Student: The target is UPF0102 protein A3E39_00830, from the candidate phyla of Bacteria.

Target sequence: MTQERRDLGARGEDLAADFFVKRGFRVIAKNWRCRAGEIDLVVLKGVDLRVIEVKTRKSLGAGYPEEAVTNRKLDHMEAVIVDFLEHHPGLPEDVHFDVLAIVIAPTGVPSFRYIPDIE

Starting antibody, numbered sequentially along each chain: VH: EVQLVESGGGLVQPGRSLRLSCTTSGFTLSDDRNSWFRQAPGKGLEWVGFIRSKSSGGTAEYAAFVKGRFTISRDDSRSIAYLQMTSLKPEDTAVYYCSRAYFYSIYRDYWGQGTLVTVSS VL: DILMTQTPLSLSVTPGQPASISCKSSQSVVYEDFAYFLYWYLQKPGQSPQLLIYEAEELASGVPERFSGSGSGTDFTLKIRRVEAEDVGVYYCMQVLQVPLTFGQGTKVEIK

The two are predicted to dock like this:
Amino acid sequence: MTQERRDLGARGEDLAADFFVKRGFRVIAKNWRCRAGEIDLVVLKGVDLRVIEVKTRKSLGAGYPEEAVTNRKLDHMEAVIVDFLEHHPGLPEDVHFDVLAIVIAPTGVPSFRYIPDIE
Amino acid sequence: EVQLVESGGGLVQPGRSLRLSCTTSGFTLSDDRNSWFRQAPGKGLEWVGFIRSKSSGGTAEYAAFVKGRFTISRDDSRSIAYLQMTSLKPEDTAVYYCSRAYFYSIYRDYWGQGTLVTVSS
Amino acid sequence: DILMTQTPLSLSVTPGQPASISCKSSQSVVYEDFAYFLYWYLQKPGQSPQLLIYEAEELASGVPERFSGSGSGTDFTLKIRRVEAEDVGVYYCMQVLQVPLTFGQGTKVEIK
Repeated sequence: MTQERRDLGARGEDLAADFFVKRGFRVIAKNWRCRAGEIDLVVLKGVDLRVIEVKTRKSLGAGYPEEAVTNRKLDHMEAVIVDFLEHHPGLPEDVHFDVLAIVIAPTGVPSFRYIPDIE
Repeated sequence: EVQLVESGGGLVQPGRSLRLSCTTSGFTLSDDRNSWFRQAPGKGLEWVGFIRSKSSGGTAEYAAFVKGRFTISRDDSRSIAYLQMTSLKPEDTAVYYCSRAYFYSIYRDYWGQGTLVTVSS
Repeated sequence: DILMTQTPLSLSVTPGQPASISCKSSQSVVYEDFAYFLYWYLQKPGQSPQLLIYEAEELASGVPERFSGSGSGTDFTLKIRRVEAEDVGVYYCMQVLQVPLTFGQGTKVEIK
């Protein structure tokens, strides 16, 4: 299951990047990592800089209900974005944290729920 | 640019076989689901089947009315998907379409122009 | 199998007037109240089908904003706010939740 979980996550991150590109965003980074943790996706549209947590689940078997981003996860994301901004001078400093939930039907068809501005 | 072109249609007698080809370009065939649909003259759309992307296992699924008679496959090196039809019946008469899967086309999908299969004595 | 039922099967509309098409599924095509596995297609005369709406409410690329989709559970609606001549064709709903994928019967939209 570890390899299958990794493949599902990578597919979800590609779908998320496409989701935001269609909405006029540019992908600035994918899978940025530092000692504080990792962030899945950073996108930019003008001065609108967003850090995206991507959650990908399959729909069958009552398997994987969407989960809220925990306060601990949010704290890690904030630490990582500070490191990211230090490595990318000139980006907007007002950062928004968002969730993109992706559900994959048994048919392989994705469905999206975008939750902007989590605190 | 993404293109799909169906070929291999024609007039065929009941009980015989026919192979349709879907020649693709502008994308990697194995990265996406490839689907087949059909439309009998003057009738609505019907799903025939699909083959999953390679990363999703490359398995095929079929509508009940063609299961056991039709087989979907692909040749990734040539960028061609196939619909092998056997034991053809008059009710299989339709325009057959191949389509790019929904994975990368959640807000746009791509269909070929269709190829007519006529099953008649 | 999920049966998809469209009403009306034919619709004749004066240009500039609204049109509305209903699609009902025999079981829910919505997962967890937010994942909608309901698509709408338009097949213009002499053309292949084209995706119009995905996830019940989202416009596909290049689709004019006069089109909208709504619904939940088993009941879905496609609306055209002001019908134009280029909107003529047959509209299909399709569920993409489970195999077999199934279409509604189609709704033919004509200009009178």

Tutor: All the structures and outcomes here are predicted by a structural model, and none has been checked by measurement.

Student: What happens with tryptophan in place of light Phe34, in CDR-L1?

Tutor: Predicted binding is stronger. Phenylalanine rests against the target's Val103 and Arg113. Tryptophan keeps both and adds Ala101, Ser111 and Phe112, so its larger ring probably covers more of these target strands. This mutant becomes the reference.

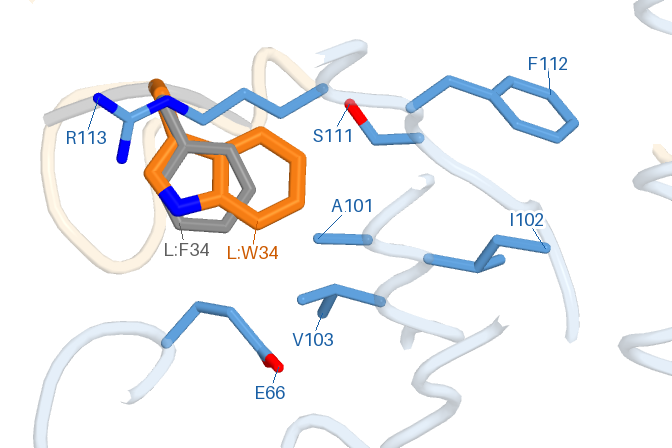
Tryptophan in place of light Phe34 near target Ala101, Val103, Ser111, Phe112 and Arg113, with the old side chain gray, the new one orange and target residues blue. Each close-up shows one of several predicted models, with close polar atoms joined by dashes; the text counts only contacts that most of the models share.

Student: And aspartate in place of heavy Ser105, in CDR-H3?

Tutor: It ranks about level with the reference. Serine has no consistent partner, whereas aspartate forms a salt bridge with target Lys22. Nearby, heavy Phe103 picks up target Gly108, and heavy Tyr104 picks up Asp14. The cost of taking water from the charges may cancel the gain. Serine stays.

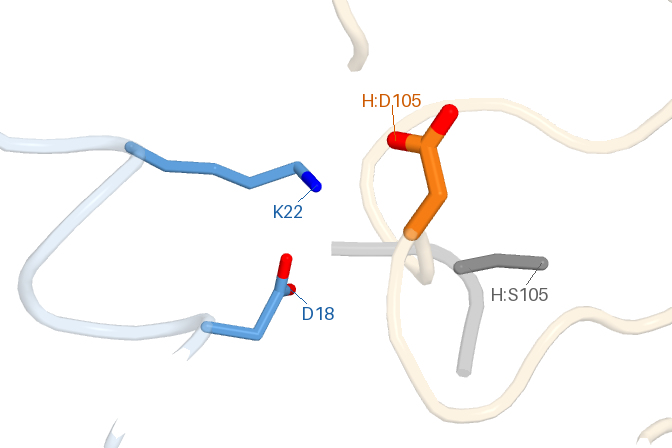
Aspartate in place of heavy Ser105, with target Asp18 and Lys22.

Student: What about isoleucine in place of light Val99, in CDR-L3?

Tutor: Predicted affinity hardly moves. Valine only grazes target Thr107, and the longer isoleucine settles against it, but that seems too small an addition to matter. We keep valine.

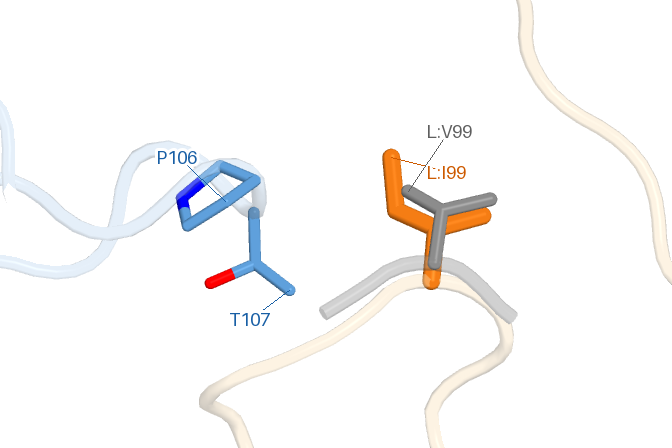
Isoleucine in place of light Val99, beside target Pro106 and Thr107.

Student: How does tyrosine in place of heavy Phe103, in CDR-H3, fare?

Tutor: The ranking is essentially unchanged. Phenylalanine brushes target Pro110, while tyrosine lies against target Arg11 and hydrogen-bonds to it. That bond may merely replace one with water. The edit is not kept.

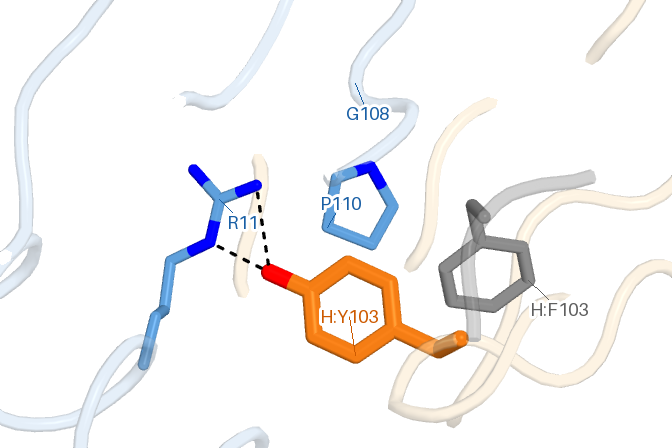
Tyrosine in place of heavy Phe103, with target Arg11, Gly108 and Pro110.

Student: In the same loop, what does tryptophan in place of heavy Tyr107 do?

Tutor: Predicted binding stays about the same. Tyrosine leans on target Lys22. Tryptophan also reaches Phe19 and Phe112, and heavy Phe103 gains contact with target Arg11. The contacts don't explain why this wider coverage brings no benefit. Tyrosine remains.

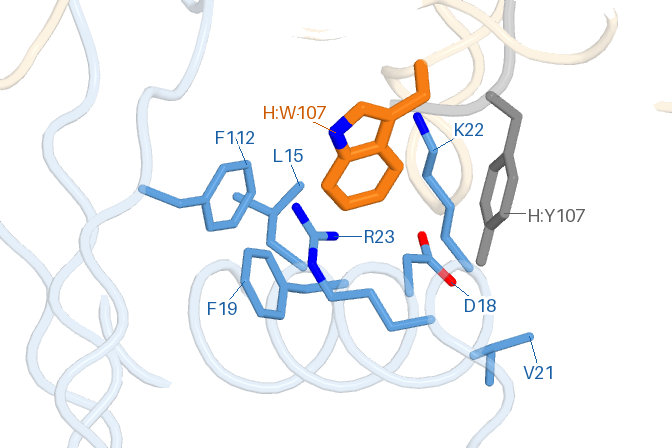
Tryptophan in place of heavy Tyr107, near target Phe19, Lys22 and Phe112.

Student: And phenylalanine in place of heavy Tyr107?

Tutor: Again, predicted affinity holds steady. The ring keeps target Lys22 and adds Arg23, while heavy Phe103 gains target Pro110 and heavy Tyr104 loses Leu15. All three aromatics lie against Lys22 and rank alike, suggesting that neither the hydroxyl nor the ring size is critical. The reference stands.

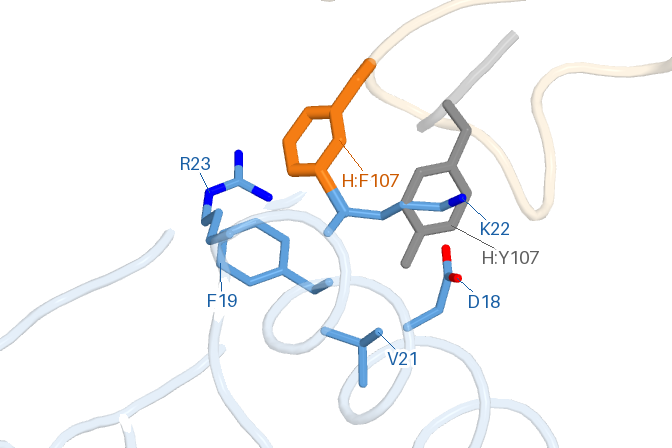
Phenylalanine in place of heavy Tyr107, beside target Lys22 and Arg23.

Student: What comes of isoleucine in place of heavy Arg33, in CDR-H1?

Tutor: This mutant ranks much like the reference. Arginine hydrogen-bonds to the backbone of target Thr107. Isoleucine cannot, but sits against Gly108, and heavy Phe103 gains target Arg11. The new packing may offset the lost bond. Arginine is retained.

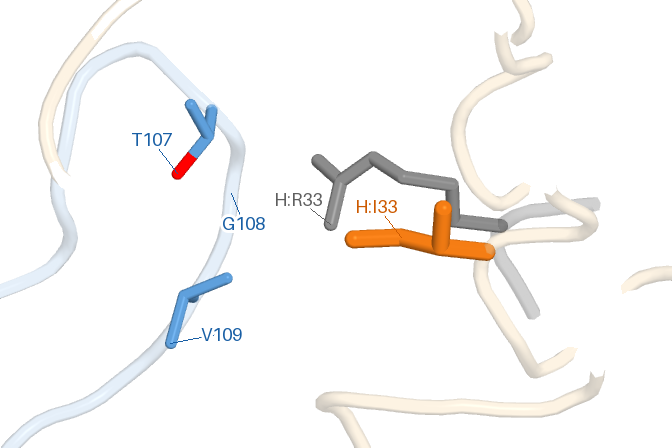
Isoleucine in place of heavy Arg33, with target Thr107, Gly108 and Val109.

Student: How about threonine in place of light Phe37, in CDR-L1?

Tutor: Predicted binding is far weaker. Phenylalanine lies across target Val103, Ala105, Val109 and Ser111, a mostly nonpolar patch. The mutant cannot be placed reliably on the target, so its contacts are unknown. Threonine is presumably too small to cover the patch, and phenylalanine stays.

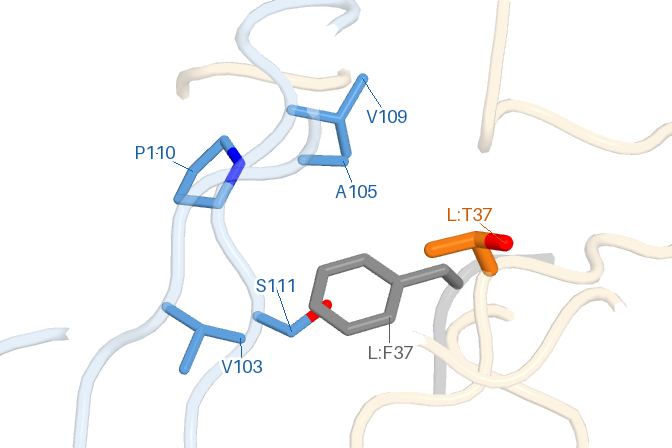
Threonine in place of light Phe37, with target Val103, Ala105, Val109 and Ser111.

Student: What does glutamate in place of light Leu59, in CDR-L2, do?

Tutor: It makes no real difference to predicted affinity. Neither residue holds a lasting contact with the target in this comparison, so the added charge apparently has nothing to act on. We keep leucine.

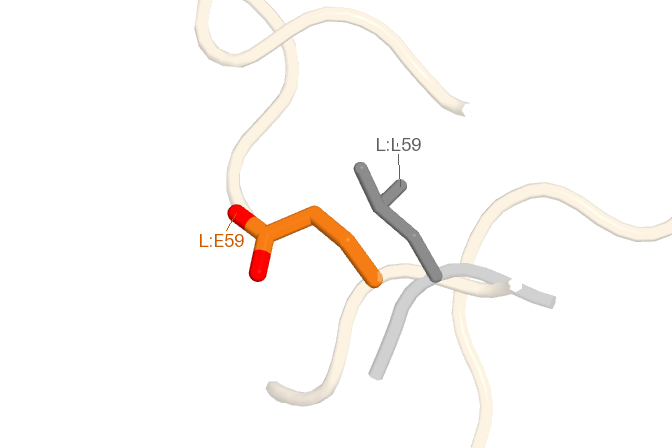
Glutamate in place of light Leu59, with no target residue near enough to draw.

Student: And proline in place of heavy Tyr102, in CDR-H3?

Tutor: Predicted affinity rises. Tyrosine only skims target Pro110, whereas proline fits against Val109. Its compact nonpolar ring probably suits the valine, and it may also steady the loop by restricting the backbone. This is the new reference, carrying light Trp34 as well.

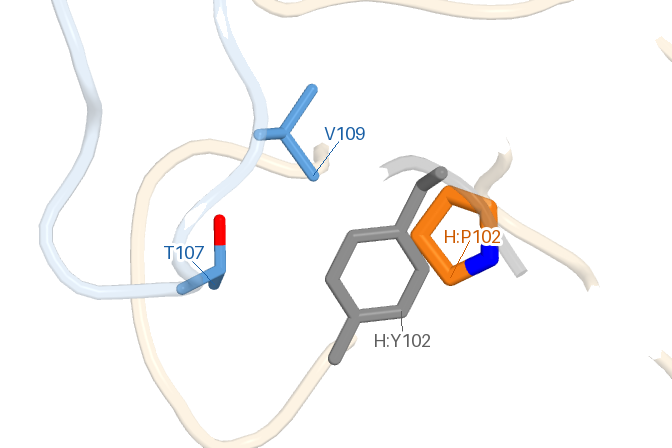
Proline in place of heavy Tyr102, near target Thr107 and Val109.

Student: What happens with aspartate in place of heavy Tyr104, in that same loop?

Tutor: The ranking barely shifts. Tyrosine rests on target Leu15 and Pro110. Aspartate gives those up and hydrogen-bonds to target Arg11 through its own backbone, with no salt bridge despite the opposite charges. The exchange appears about even, and tyrosine stays.

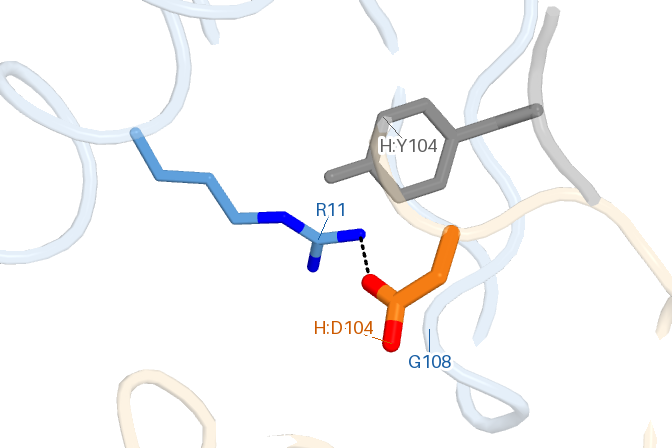
Aspartate in place of heavy Tyr104, with target Arg11 and Gly108 and the old binder laid onto the new pose.

Student: What about asparagine in place of heavy Arg52, in CDR-H2?

Tutor: Predicted binding is much as before. Arginine has only a glancing contact with target Pro106, and the shorter asparagine has no regular partner. Heavy Phe50 loses target Thr107, but heavy Phe103 gains Thr107 and Val109, which may compensate. The edit is dropped.

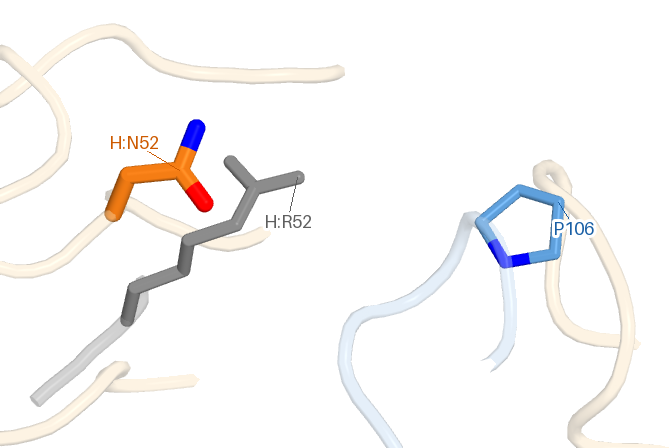
Asparagine in place of heavy Arg52, with target Pro106.

Student: How does leucine in place of light Val96, in CDR-L3, turn out?

Tutor: It ranks lower. Both residues hydrogen-bond through their backbone to target Thr107 and sit against Val109, so the contacts don't explain the loss. Perhaps the longer leucine fits less comfortably than the compact, branched valine, which we keep.

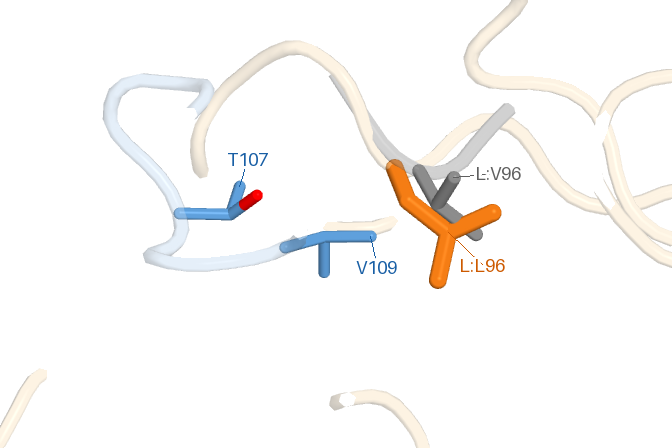
Leucine in place of light Val96, beside target Thr107 and Val109.

Student: And histidine in place of light Tyr54, in the framework?

Tutor: This mutant ranks higher. Tyrosine scarcely reaches target Arg23, while histidine hydrogen-bonds to Lys22, which an uncharged ring nitrogen can do as an acceptor. Elsewhere, light Glu55 gains a hydrogen bond to target Ser111, heavy Arg33 meets Gly108 and heavy Tyr104 meets Asp18. The smaller ring may let the whole interface settle more closely. The mutant becomes the reference.

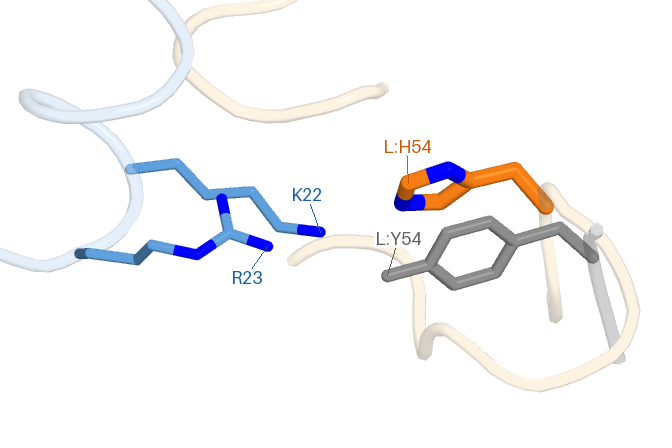
Histidine in place of light Tyr54, near target Lys22 and Arg23.

Student: What does alanine in place of light Phe37 do?

Tutor: Predicted affinity falls sharply. In the reference, the ring covers target Ala105, Val109 and Ser111, and with alanine no trustworthy arrangement of the complex emerges. Since nonpolar alanine fares badly just as polar threonine does, losing the large ring is the likely cause. Phenylalanine stays.

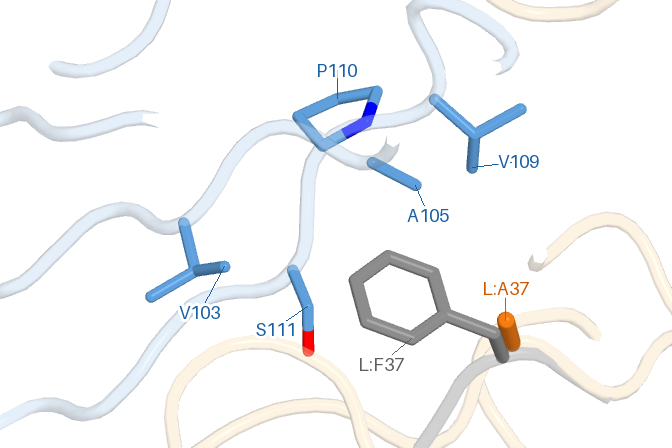
Alanine in place of light Phe37, laid onto the earlier design's pose, with target Val103, Ala105, Val109 and Ser111.

Student: Which design is best overall?

Tutor: The one combining light Trp34, heavy Pro102 and light His54. It ranks far higher than the start, and its interface is predicted with confidence.

Its sequence: VH: EVQLVESGGGLVQPGRSLRLSCTTSGFTLSDDRNSWFRQAPGKGLEWVGFIRSKSSGGTAEYAAFVKGRFTISRDDSRSIAYLQMTSLKPEDTAVYYCSRAPFYSIYRDYWGQGTLVTVSS VL: DILMTQTPLSLSVTPGQPASISCKSSQSVVYEDWAYFLYWYLQKPGQSPQLLIHEAEELASGVPERFSGSGSGTDFTLKIRRVEAEDVGVYYCMQVLQVPLTFGQGTKVEIK

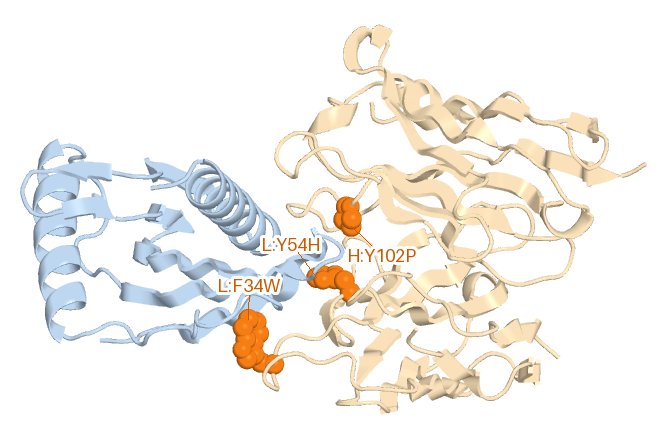
The whole final complex, with the target pale blue, the binder pale orange and side chains that differ from the start as orange spheres.

Student: So what does this target want from a binder?

Tutor: The predictions favor large aromatic rings against the target's strands: light Phe37 over Ala105, Val109 and Ser111, and light Trp34 over Ala101, Val103, Phe112 and Arg113. Around target Thr107 and Val109 they favor compact residues, with valine at light 96 and proline at heavy 102, although the proline has no steady target contact in the final model and may act through loop shape. At the target's helix, they favor histidine at light 54, hydrogen-bonded to Lys22.

Polar contacts surround these in the final model. Light Glu55 hydrogen-bonds to target Ser111 and the backbone of Phe112, while light Glu32 and Glu58 pair with target Arg57 and Arg23 respectively, though no edit tests their worth.

Above all, the predictions argue against shrinking light Phe37, and also against leucine at light 96. They tolerate the edits tried at heavy 33, 52, 103, 104, 105 and 107 and light 59 and 99 without rewarding them, so an extra salt bridge or a bigger ring does not by itself promise stronger predicted binding.